The starting design was a 117-residue nanobody against a thiamine-binding protein domain-containing protein.

Target sequence: MNVVAEISIVPLGTGSPGVGRYVAACVGVLARRGIKHEVTPMGTVVEGNLDDILQAVREMHEVPFGAGAQRVVTTVHIDDRRDKQLTMEGKVRSVQERLGG

Starting nanobody: QLQLVESGGGLVQAGGSLRLSCTASGSTYHMGWFRQGPGKEREFVAVIIVKDGTKYYVDSVKGRFTISRDNAKNTLYLQMNSLKSEDTAVYYCAAVPSSSSSKYEYWGKGTRVTVSS

This is the structural model for those sequences.
């Protein structure tokens, strides 16, 4: 059963908000694990099995520490609907249909 | 069922080059290469996100290997340059299908690459 989730990983105390390398490495975890995702300005939206996503979040959380961060704030919003199949495309399409109709 | 067919493996001298190919029979979200060396667990090599062409590599191959994809032919490539003996492995093509979204579900049978000194 798939969930849709939004993941935000914010390294703190790095001396610079150096977003490119941390973001790229964290998204690389998702790509290596085969998790469907889209990068957004405020985070990364993912779609997949909940256990797989949570395991990926654990690894993503660790990435900034390996690159020298000393504090990381990670936020995960999970949309878990058990009566229908969720997809990222389906959520966007539902809003678009209501706007058009 | 999604089918993946690899080709291009062989014997090559250190410093040489090979190009691997993998043709997929259906729609995919991610395609990538993994490898398994003698006595080792399978490891990630490179992946391309089909939607936007973004590429990721394991550190040990950066600058030497290039992943690419021909969308019209649904074919994945791995150009391997400056080959080293530690690149000796069976190389597997893997895919995350468009209908599933959380892991590489489909795997080729592999193509062997041997790098000799």
């Amino acid at each position: 059963m798939n969930v849709v989730a939004e993941i935000s990983i914010v390294p703190l105390g790095t001396g610079s908000p150096g977003v490119g390398r941390y973001v790229a490495a964290c998204v690389g975890v998702l790509a290596r694990r085969g998790i469907k995702h889209e990068v957004t300005p405020m985070g990364t939206v993912v779609e997949g099995n909940l256990d797989d996503i949570l395991q990926a979040v654990r690894e993503m959380h660790e990435v900034p520490f390996g690159a020298g961060a000393q504090r990381v704030v990670t936020t995960v919003h999970i949309d878990d609907r058990r009566d229908k199949q969720l997809t990222m495309e389906g959520k966007v399409r539902s809003v678009q249909e209501r706007l058009g109709g | 069922q999604l089918q993946l067919v690899e080709s291009g493996g062989g014997l090559v001298q250190a410093g040489g080059s090979l190009r691997l190919s993998c043709t997929a029979s259906g729609s995919t979200y991610h395609m990538g290469w993994f490898r398994q060396g003698p006595g080792k667990e399978r490891e990630f090599v490179a992946v391309i996100i089909v939607k936007d062409g973004t590429k990721y590599y394991v550190d040990s191959v950066k600058g030497r290997f290039t992943i690419s994809r021909d969308n019209a032919k649904n074919t994945l490539y791995l150009q391997m340059n400056s080959l080293k003996s530690e690149d000796t492995a069976v190389y597997y093509c893997a895919a995350v299908p468009s209908s599933s979204s959380s892991k590489y579900e489909y795997w080729g049978k592999g193509t062997r690459v041997t790098v000799s000194s």

Numbering is sequential along each chain and follows no antibody scheme. All structures and binding effects here were computed, and none was measured.

The binder's Phe44, Val47 and Tyr56 lay against the target helix carrying Val27, Gly28, Ala31 and Arg32. Its Tyr29, His30, Val96, Lys103 and Tyr104 gathered around the target loop from Gly34 to Lys36. Binder Lys51 formed a salt bridge with target Glu38.

## Step 1: Position 102

Serine 102 to tyrosine yielded a looser predicted binder. The serine had hydrogen-bonded to target Asp52 and the Asn49 backbone, whereas tyrosine bonded to target Asn2 and Glu47. The trade apparently did not pay, even with a new salt bridge from binder Lys103 to target Asp52, so serine stayed.

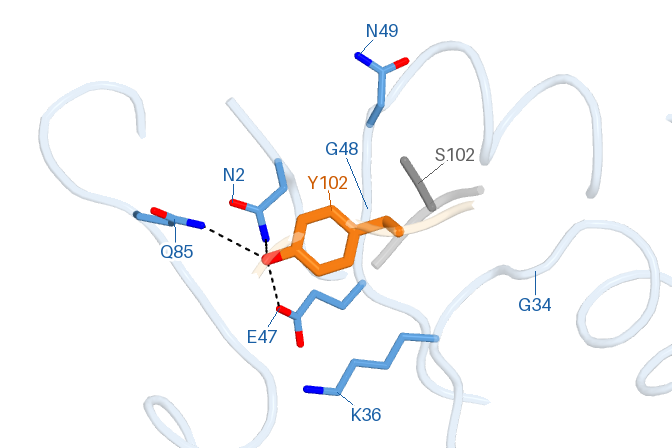
Serine 102 to tyrosine, with the old side chain gray, the new one orange, and target residues including Asn2, Glu47 and Asn49 blue. Dashes in these pictures mark polar contacts in a single prediction; the text follows the consensus of the predictions, so the two can differ.

## Step 2: Positions 51, 56 and 102

After lysine 51 to histidine, tyrosine 56 to phenylalanine and serine 102 to tyrosine, predicted affinity was far lower. The variant could not be placed reliably and was dropped. Giving up the lysine's salt bridge may have compounded the cost of binder Tyr102.

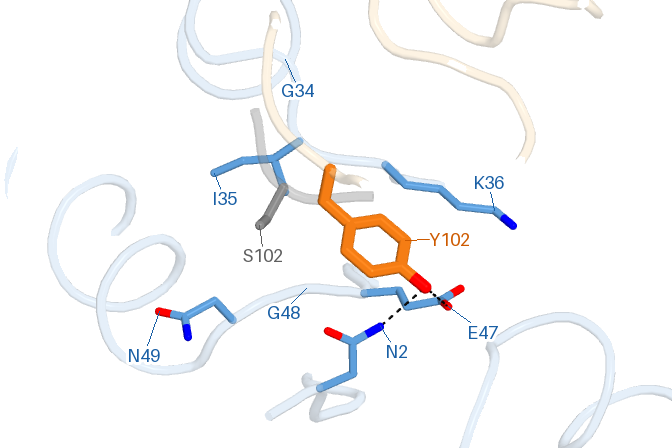
Serine 102 to tyrosine, near target Asn2, Lys36 and Glu47.

## Step 3: Position 101

Serine 101 to proline made predicted binding stronger. Neither residue did more than graze the target, but the neighbours rearranged: binder Val96, Pro97 and Ser102 engaged target Lys36, while Ser102 released target Gly48, Asn49 and Asp52. Proline restricts the backbone and may have favored this loop shape. This became the best design so far.

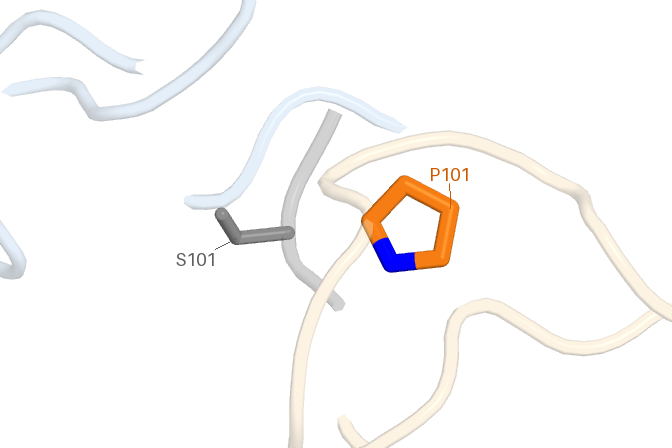
Serine 101 to proline, with the old binder laid onto the new pose.

## Step 4: Positions 29, 51 and 56

Tyrosine 29 to phenylalanine, lysine 51 to serine and tyrosine 56 to phenylalanine gave a predicted poorer binder than the best design so far. Both rings kept their packing, but position 29 lost its hydrogen bond to the target's His37 backbone, and the salt bridge to target Glu38 vanished. Those polar losses may explain the result, though contacts around target Lys36 also shifted. The set was dropped.

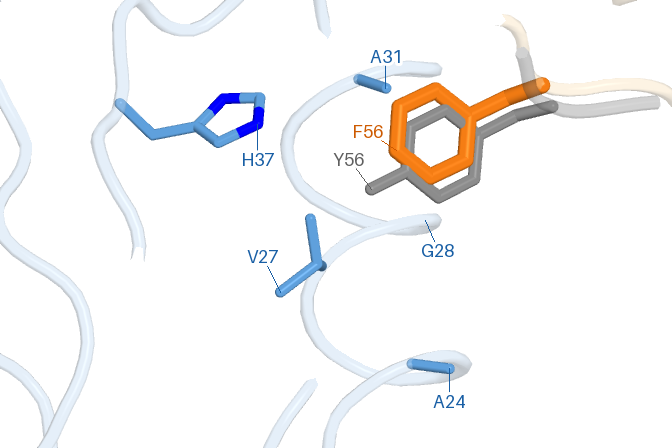
Tyrosine 56 to phenylalanine, beside target Val27, Gly28 and Ala31.

## Step 5: Position 56

Tyrosine 56 to valine yielded a looser binder in the prediction and was discarded. The ring had covered target Val27, Gly28 and Ala31, while valine reached only Ala31. It was probably too short to span this patch of helix.

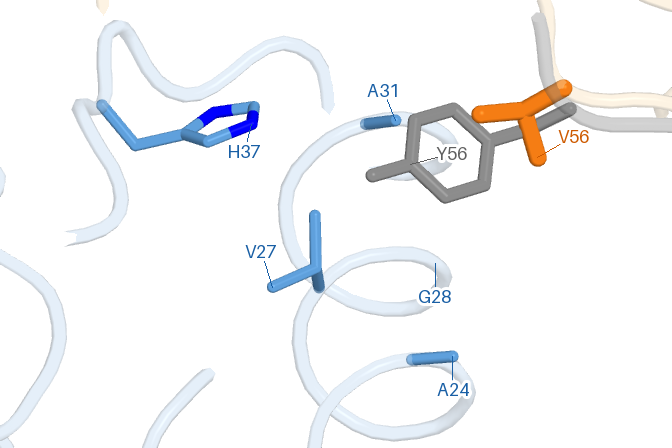
Tyrosine 56 to valine, facing target Val27, Gly28 and Ala31.

## Step 6: Positions 96 and 102

After valine 96 to tyrosine and serine 102 to glutamine, computed affinity was much lower, and neither was kept. Both original residues had fitted against target Lys36. Larger ones may have crowded it, but there was no dependable complex to inspect.

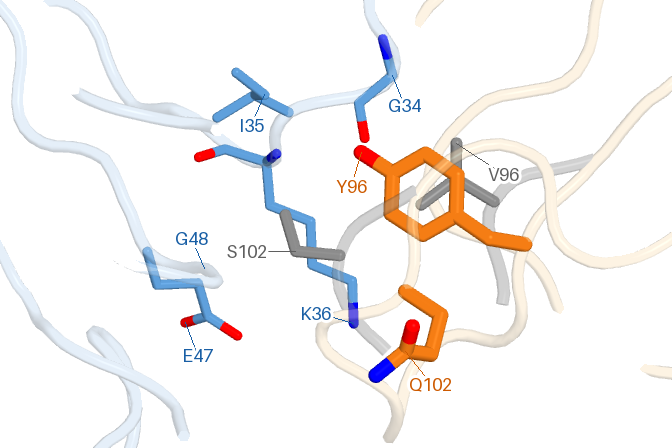
Valine 96 to tyrosine and serine 102 to glutamine, laid onto the earlier pose near target Gly34, Lys36 and Glu47.

## Step 7: Positions 56, 102 and 103

Tyrosine 56 to asparagine, serine 102 to leucine and lysine 103 to histidine made modelled binding far weaker. The variant had no convincing placement and was set aside. It lacked both the ring on the target helix and the serine that bonded to target backbone, so no single cause could be assigned.

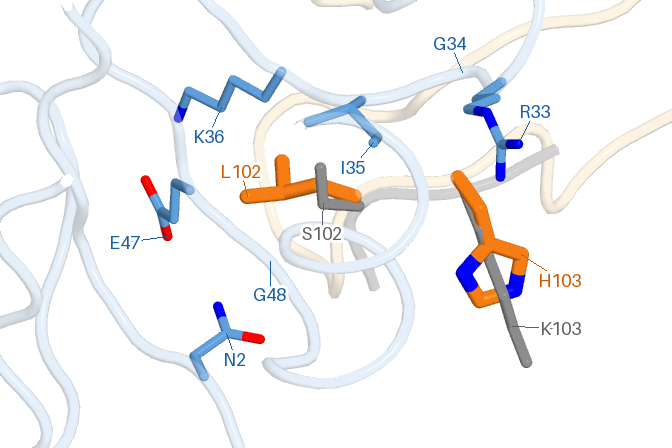
Serine 102 to leucine and lysine 103 to histidine, near target Gly34, Lys36 and Glu47.

## Step 8: Positions 29 and 30

With tyrosine 29 to glutamate and histidine 30 to tryptophan, the binder was predicted to be far poorer. The original pair had rested on target Lys36 and Gly34 and bonded to the backbone of His37 and Ile35. Lost packing or added bulk could be responsible, but the new pose was too uncertain to tell. Both were discarded.

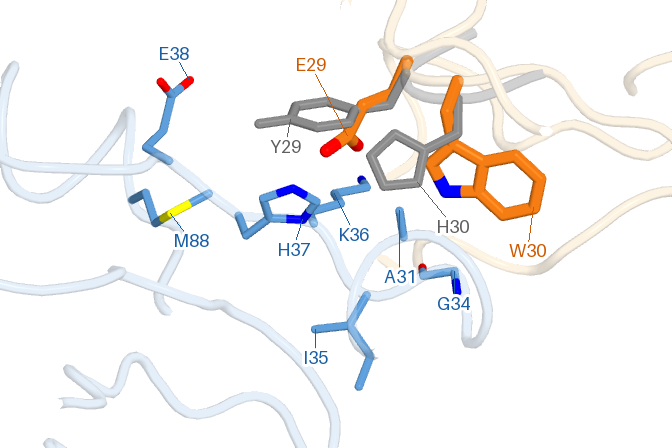
Tyrosine 29 to glutamate and histidine 30 to tryptophan, laid onto the earlier pose near target Gly34 through Glu38.

## Step 9: Positions 100 and 104

Serine 100 to glycine and tyrosine 104 to tryptophan yielded a tighter predicted binder. Position 100 exchanged a hydrogen bond with target Gln85 for one from its own backbone to target Lys36, perhaps helped by glycine's flexibility. Tryptophan stayed against target Gly34 and bonded to the backbone of Arg32 instead of Ala31. Both mutations were carried forward, with their separate contributions unknown.

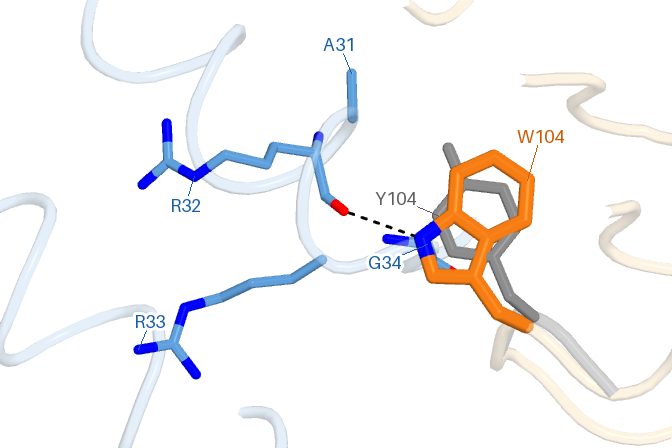
Tyrosine 104 to tryptophan, beside target Ala31 through Gly34.

## Step 10: Positions 29, 101 and 104

After tyrosine 29 to serine, proline 101 to serine and tryptophan 104 to tyrosine, expected affinity was far lower. Binder Ser29 hardly reached target Lys36 and lacked the bond to His37, and binder Val96 and Gly100 lost their hold on that lysine. Since two earlier mutations were also reversed, the missing ring could not take all the blame. Nothing was kept.

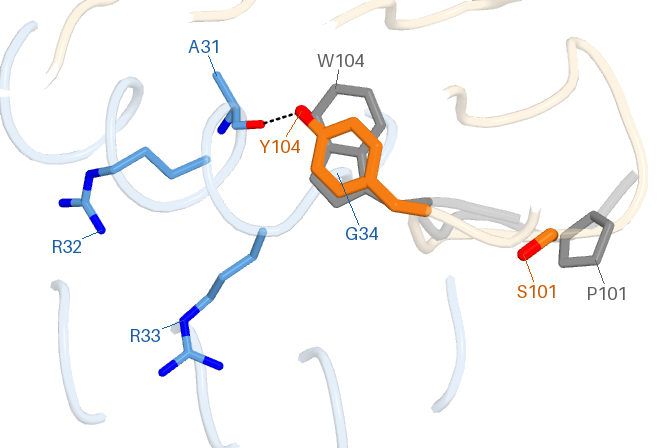
Tryptophan 104 to tyrosine and proline 101 to serine, with target Ala31 through Gly34.

## Step 11: Positions 51, 102 and 103

Lysine 51 to histidine, serine 102 to glutamate and lysine 103 to asparagine made predicted binding much weaker, and all were rejected. The salt bridge to target Glu38 disappeared, and position 103 moved its hydrogen bond from target Gly34 to Arg33. Binder Glu102 found no lasting partner, plausibly because it was too long for the serine's site and carried a negative charge near target Glu47 and Asp52.

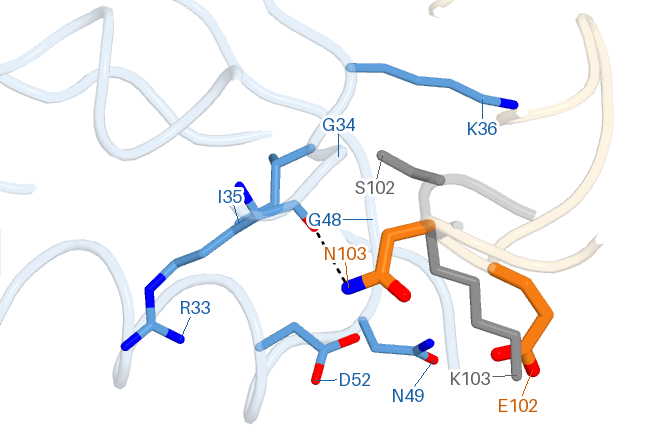
Serine 102 to glutamate and lysine 103 to asparagine, near target Arg33, Gly34, Lys36 and Asp52.

## Step 12: Positions 30, 56 and 105

Histidine 30 to serine, tyrosine 56 to phenylalanine and glutamate 105 to serine gave a predicted better binder, which became the best design so far. The contacts did not clearly explain why. Position 30 gave up target Gly34 and Ile35, phenylalanine packed as tyrosine had, and position 105 had no stable contact either way. Binder Tyr29 traded its bond with target Glu38 for one with His37.

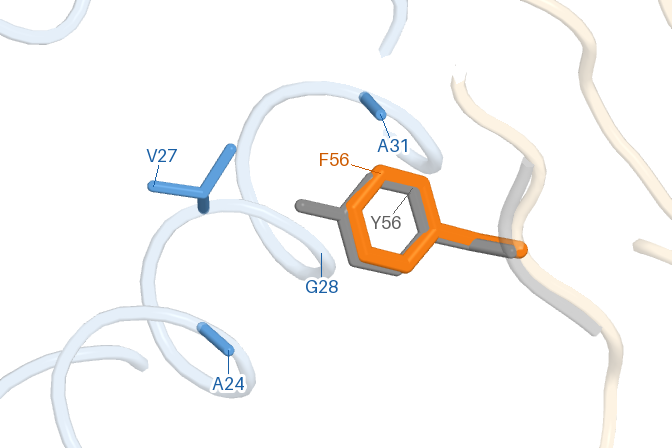
Tyrosine 56 to phenylalanine, with target Ala24, Val27, Gly28 and Ala31.

## Step 13: Position 102

Serine 102 to isoleucine yielded a far looser modelled binder. Isoleucine still touched target Lys36 but lost the hydrogen bonds to the backbone of Lys36 and Glu47. Binder Val96, Pro97 and Gly100 also let go of that lysine, suggesting that the small, polar serine supported the surrounding loop. Serine was retained.

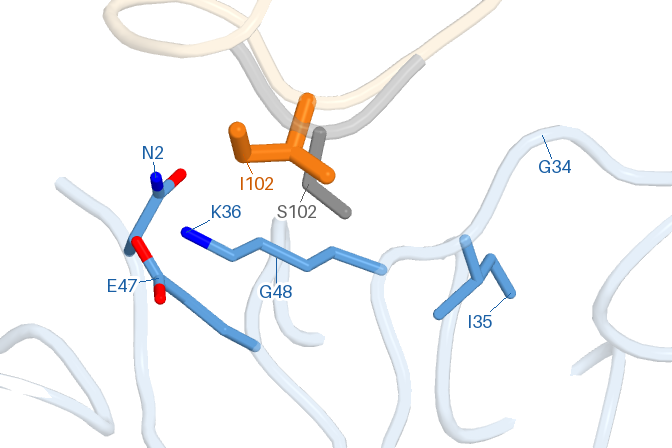
Serine 102 to isoleucine, beside target Lys36 and Glu47.

## Step 14: Positions 47 and 100

After valine 47 to phenylalanine and glycine 100 to glutamine, predicted affinity fell sharply, and the pair was dropped. The new ring still met target Ala31, but the pose shifted, binder Phe56 left target Val27, and position 100 lost its bond to target Lys36. Extra bulk at either site may have displaced the binder.

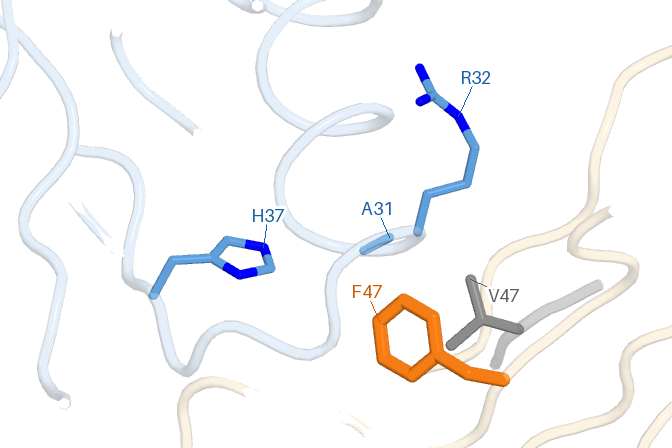
Valine 47 to phenylalanine, near target Ala31, Arg32 and His37.

## Step 15: Position 99

Serine 99 to threonine made essentially no difference to predicted binding. Both only brushed target Lys36, presumably leaving the added methyl group little to do. Serine stayed.

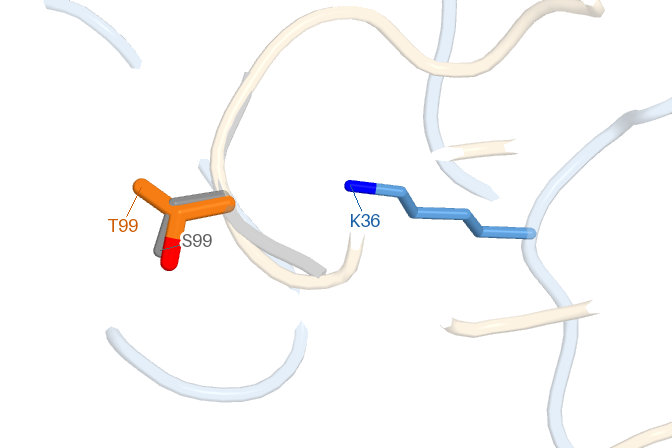
Serine 99 to threonine, beside target Lys36.

## Step 16: Positions 51, 56 and 98

Lysine 51 to serine, phenylalanine 56 to tyrosine and serine 98 to alanine left the binder predicted to be on par with the best design so far, and were not adopted. By now binder Lys51 scarcely reached target Glu38, so there was probably little to lose. Either ring covered the target helix, and position 98 bonded to target Lys36 through its backbone, which alanine preserved.

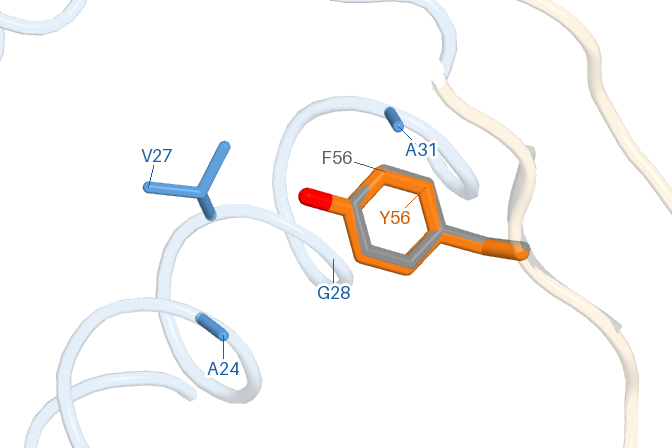
Phenylalanine 56 to tyrosine, against target Val27, Gly28 and Ala31.

## Step 17: Position 97

Proline 97 to serine yielded a roughly equivalent predicted binder. Its backbone still bonded to target Lys36, suggesting that the proline ring was dispensable here. The design was left unchanged.

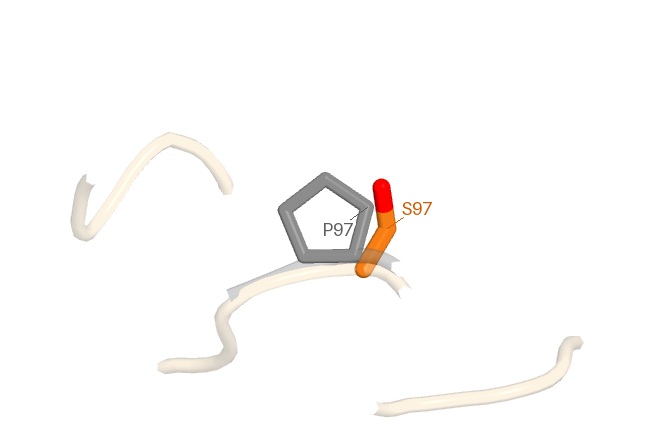
Proline 97 to serine in the binder.

## Step 18: Position 96

After valine 96 to tyrosine alone, computed affinity was far lower. Valine had nestled against target Gly34 and Lys36, while the variant gave no trustworthy pose, probably because the ring did not fit. This mutation could therefore have sufficed for the loss in step 6. Valine stayed.

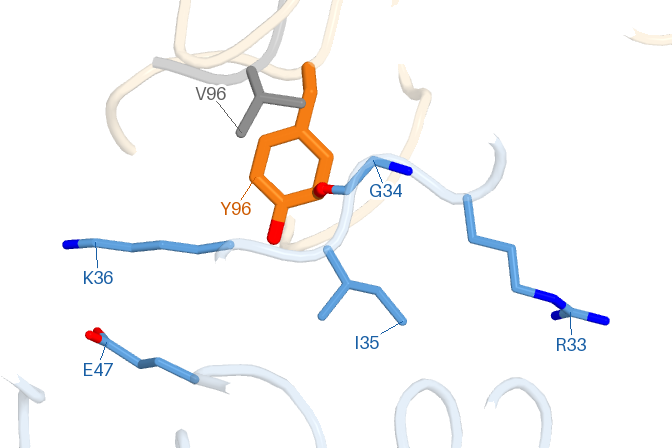
Valine 96 to tyrosine, near target Gly34, Ile35 and Lys36.

## Step 19: Position 99

Serine 99 to arginine left modelled binding about the same and was not kept. Like serine and threonine, arginine only skimmed target Lys36, so this side chain probably mattered little to the interface.

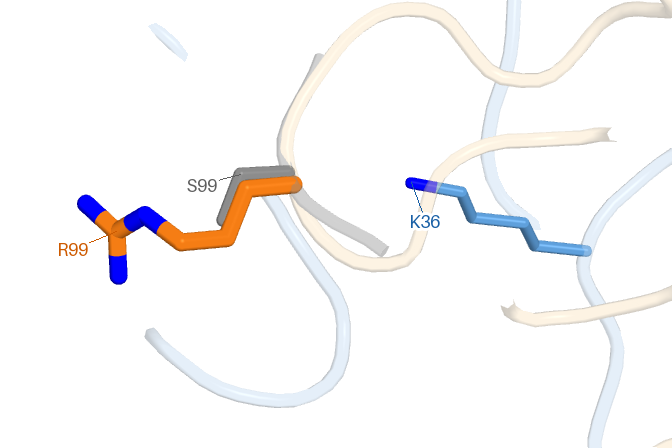
Serine 99 to arginine, beside target Lys36.

The overall best was the design from step 12, predicted to bind far better than the start, with a confidently modelled interface. It carried histidine 30 to serine, tyrosine 56 to phenylalanine, serine 100 to glycine, serine 101 to proline, tyrosine 104 to tryptophan and glutamate 105 to serine.

Final nanobody: QLQLVESGGGLVQAGGSLRLSCTASGSTYSMGWFRQGPGKEREFVAVIIVKDGTKFYVDSVKGRFTISRDNAKNTLYLQMNSLKSEDTAVYYCAAVPSSGPSKWSYWGKGTRVTVSS

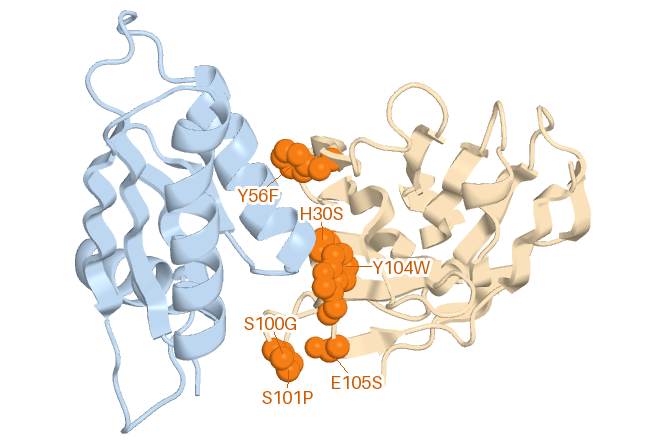
The final complex, with the target pale blue, the binder pale orange, and side chains that differ from the start as orange spheres.

The predictions favored a binder that wrapped around target Lys36 and covered the neighbouring helix. Around the lysine, that meant Tyr29 for packing and hydrogen bonding, a compact Val96, and a small, polar Ser102. Binder positions 97, 98, 100 and 103 bonded through their backbones, in a loop that did best with Pro101 and the pairing of Gly100 with Trp104. Against the helix, the favored binder offered Phe44, Val47 and either phenylalanine or tyrosine at 56.

Binder positions 97 to 99 tolerated the substitutions tried. The predictions argued against a bulky ring at 96, larger residues at 102 and a short side chain at 56. Replacing Tyr29 or enlarging positions 47 and 100 also looked risky, though those mutations were only tried in combinations.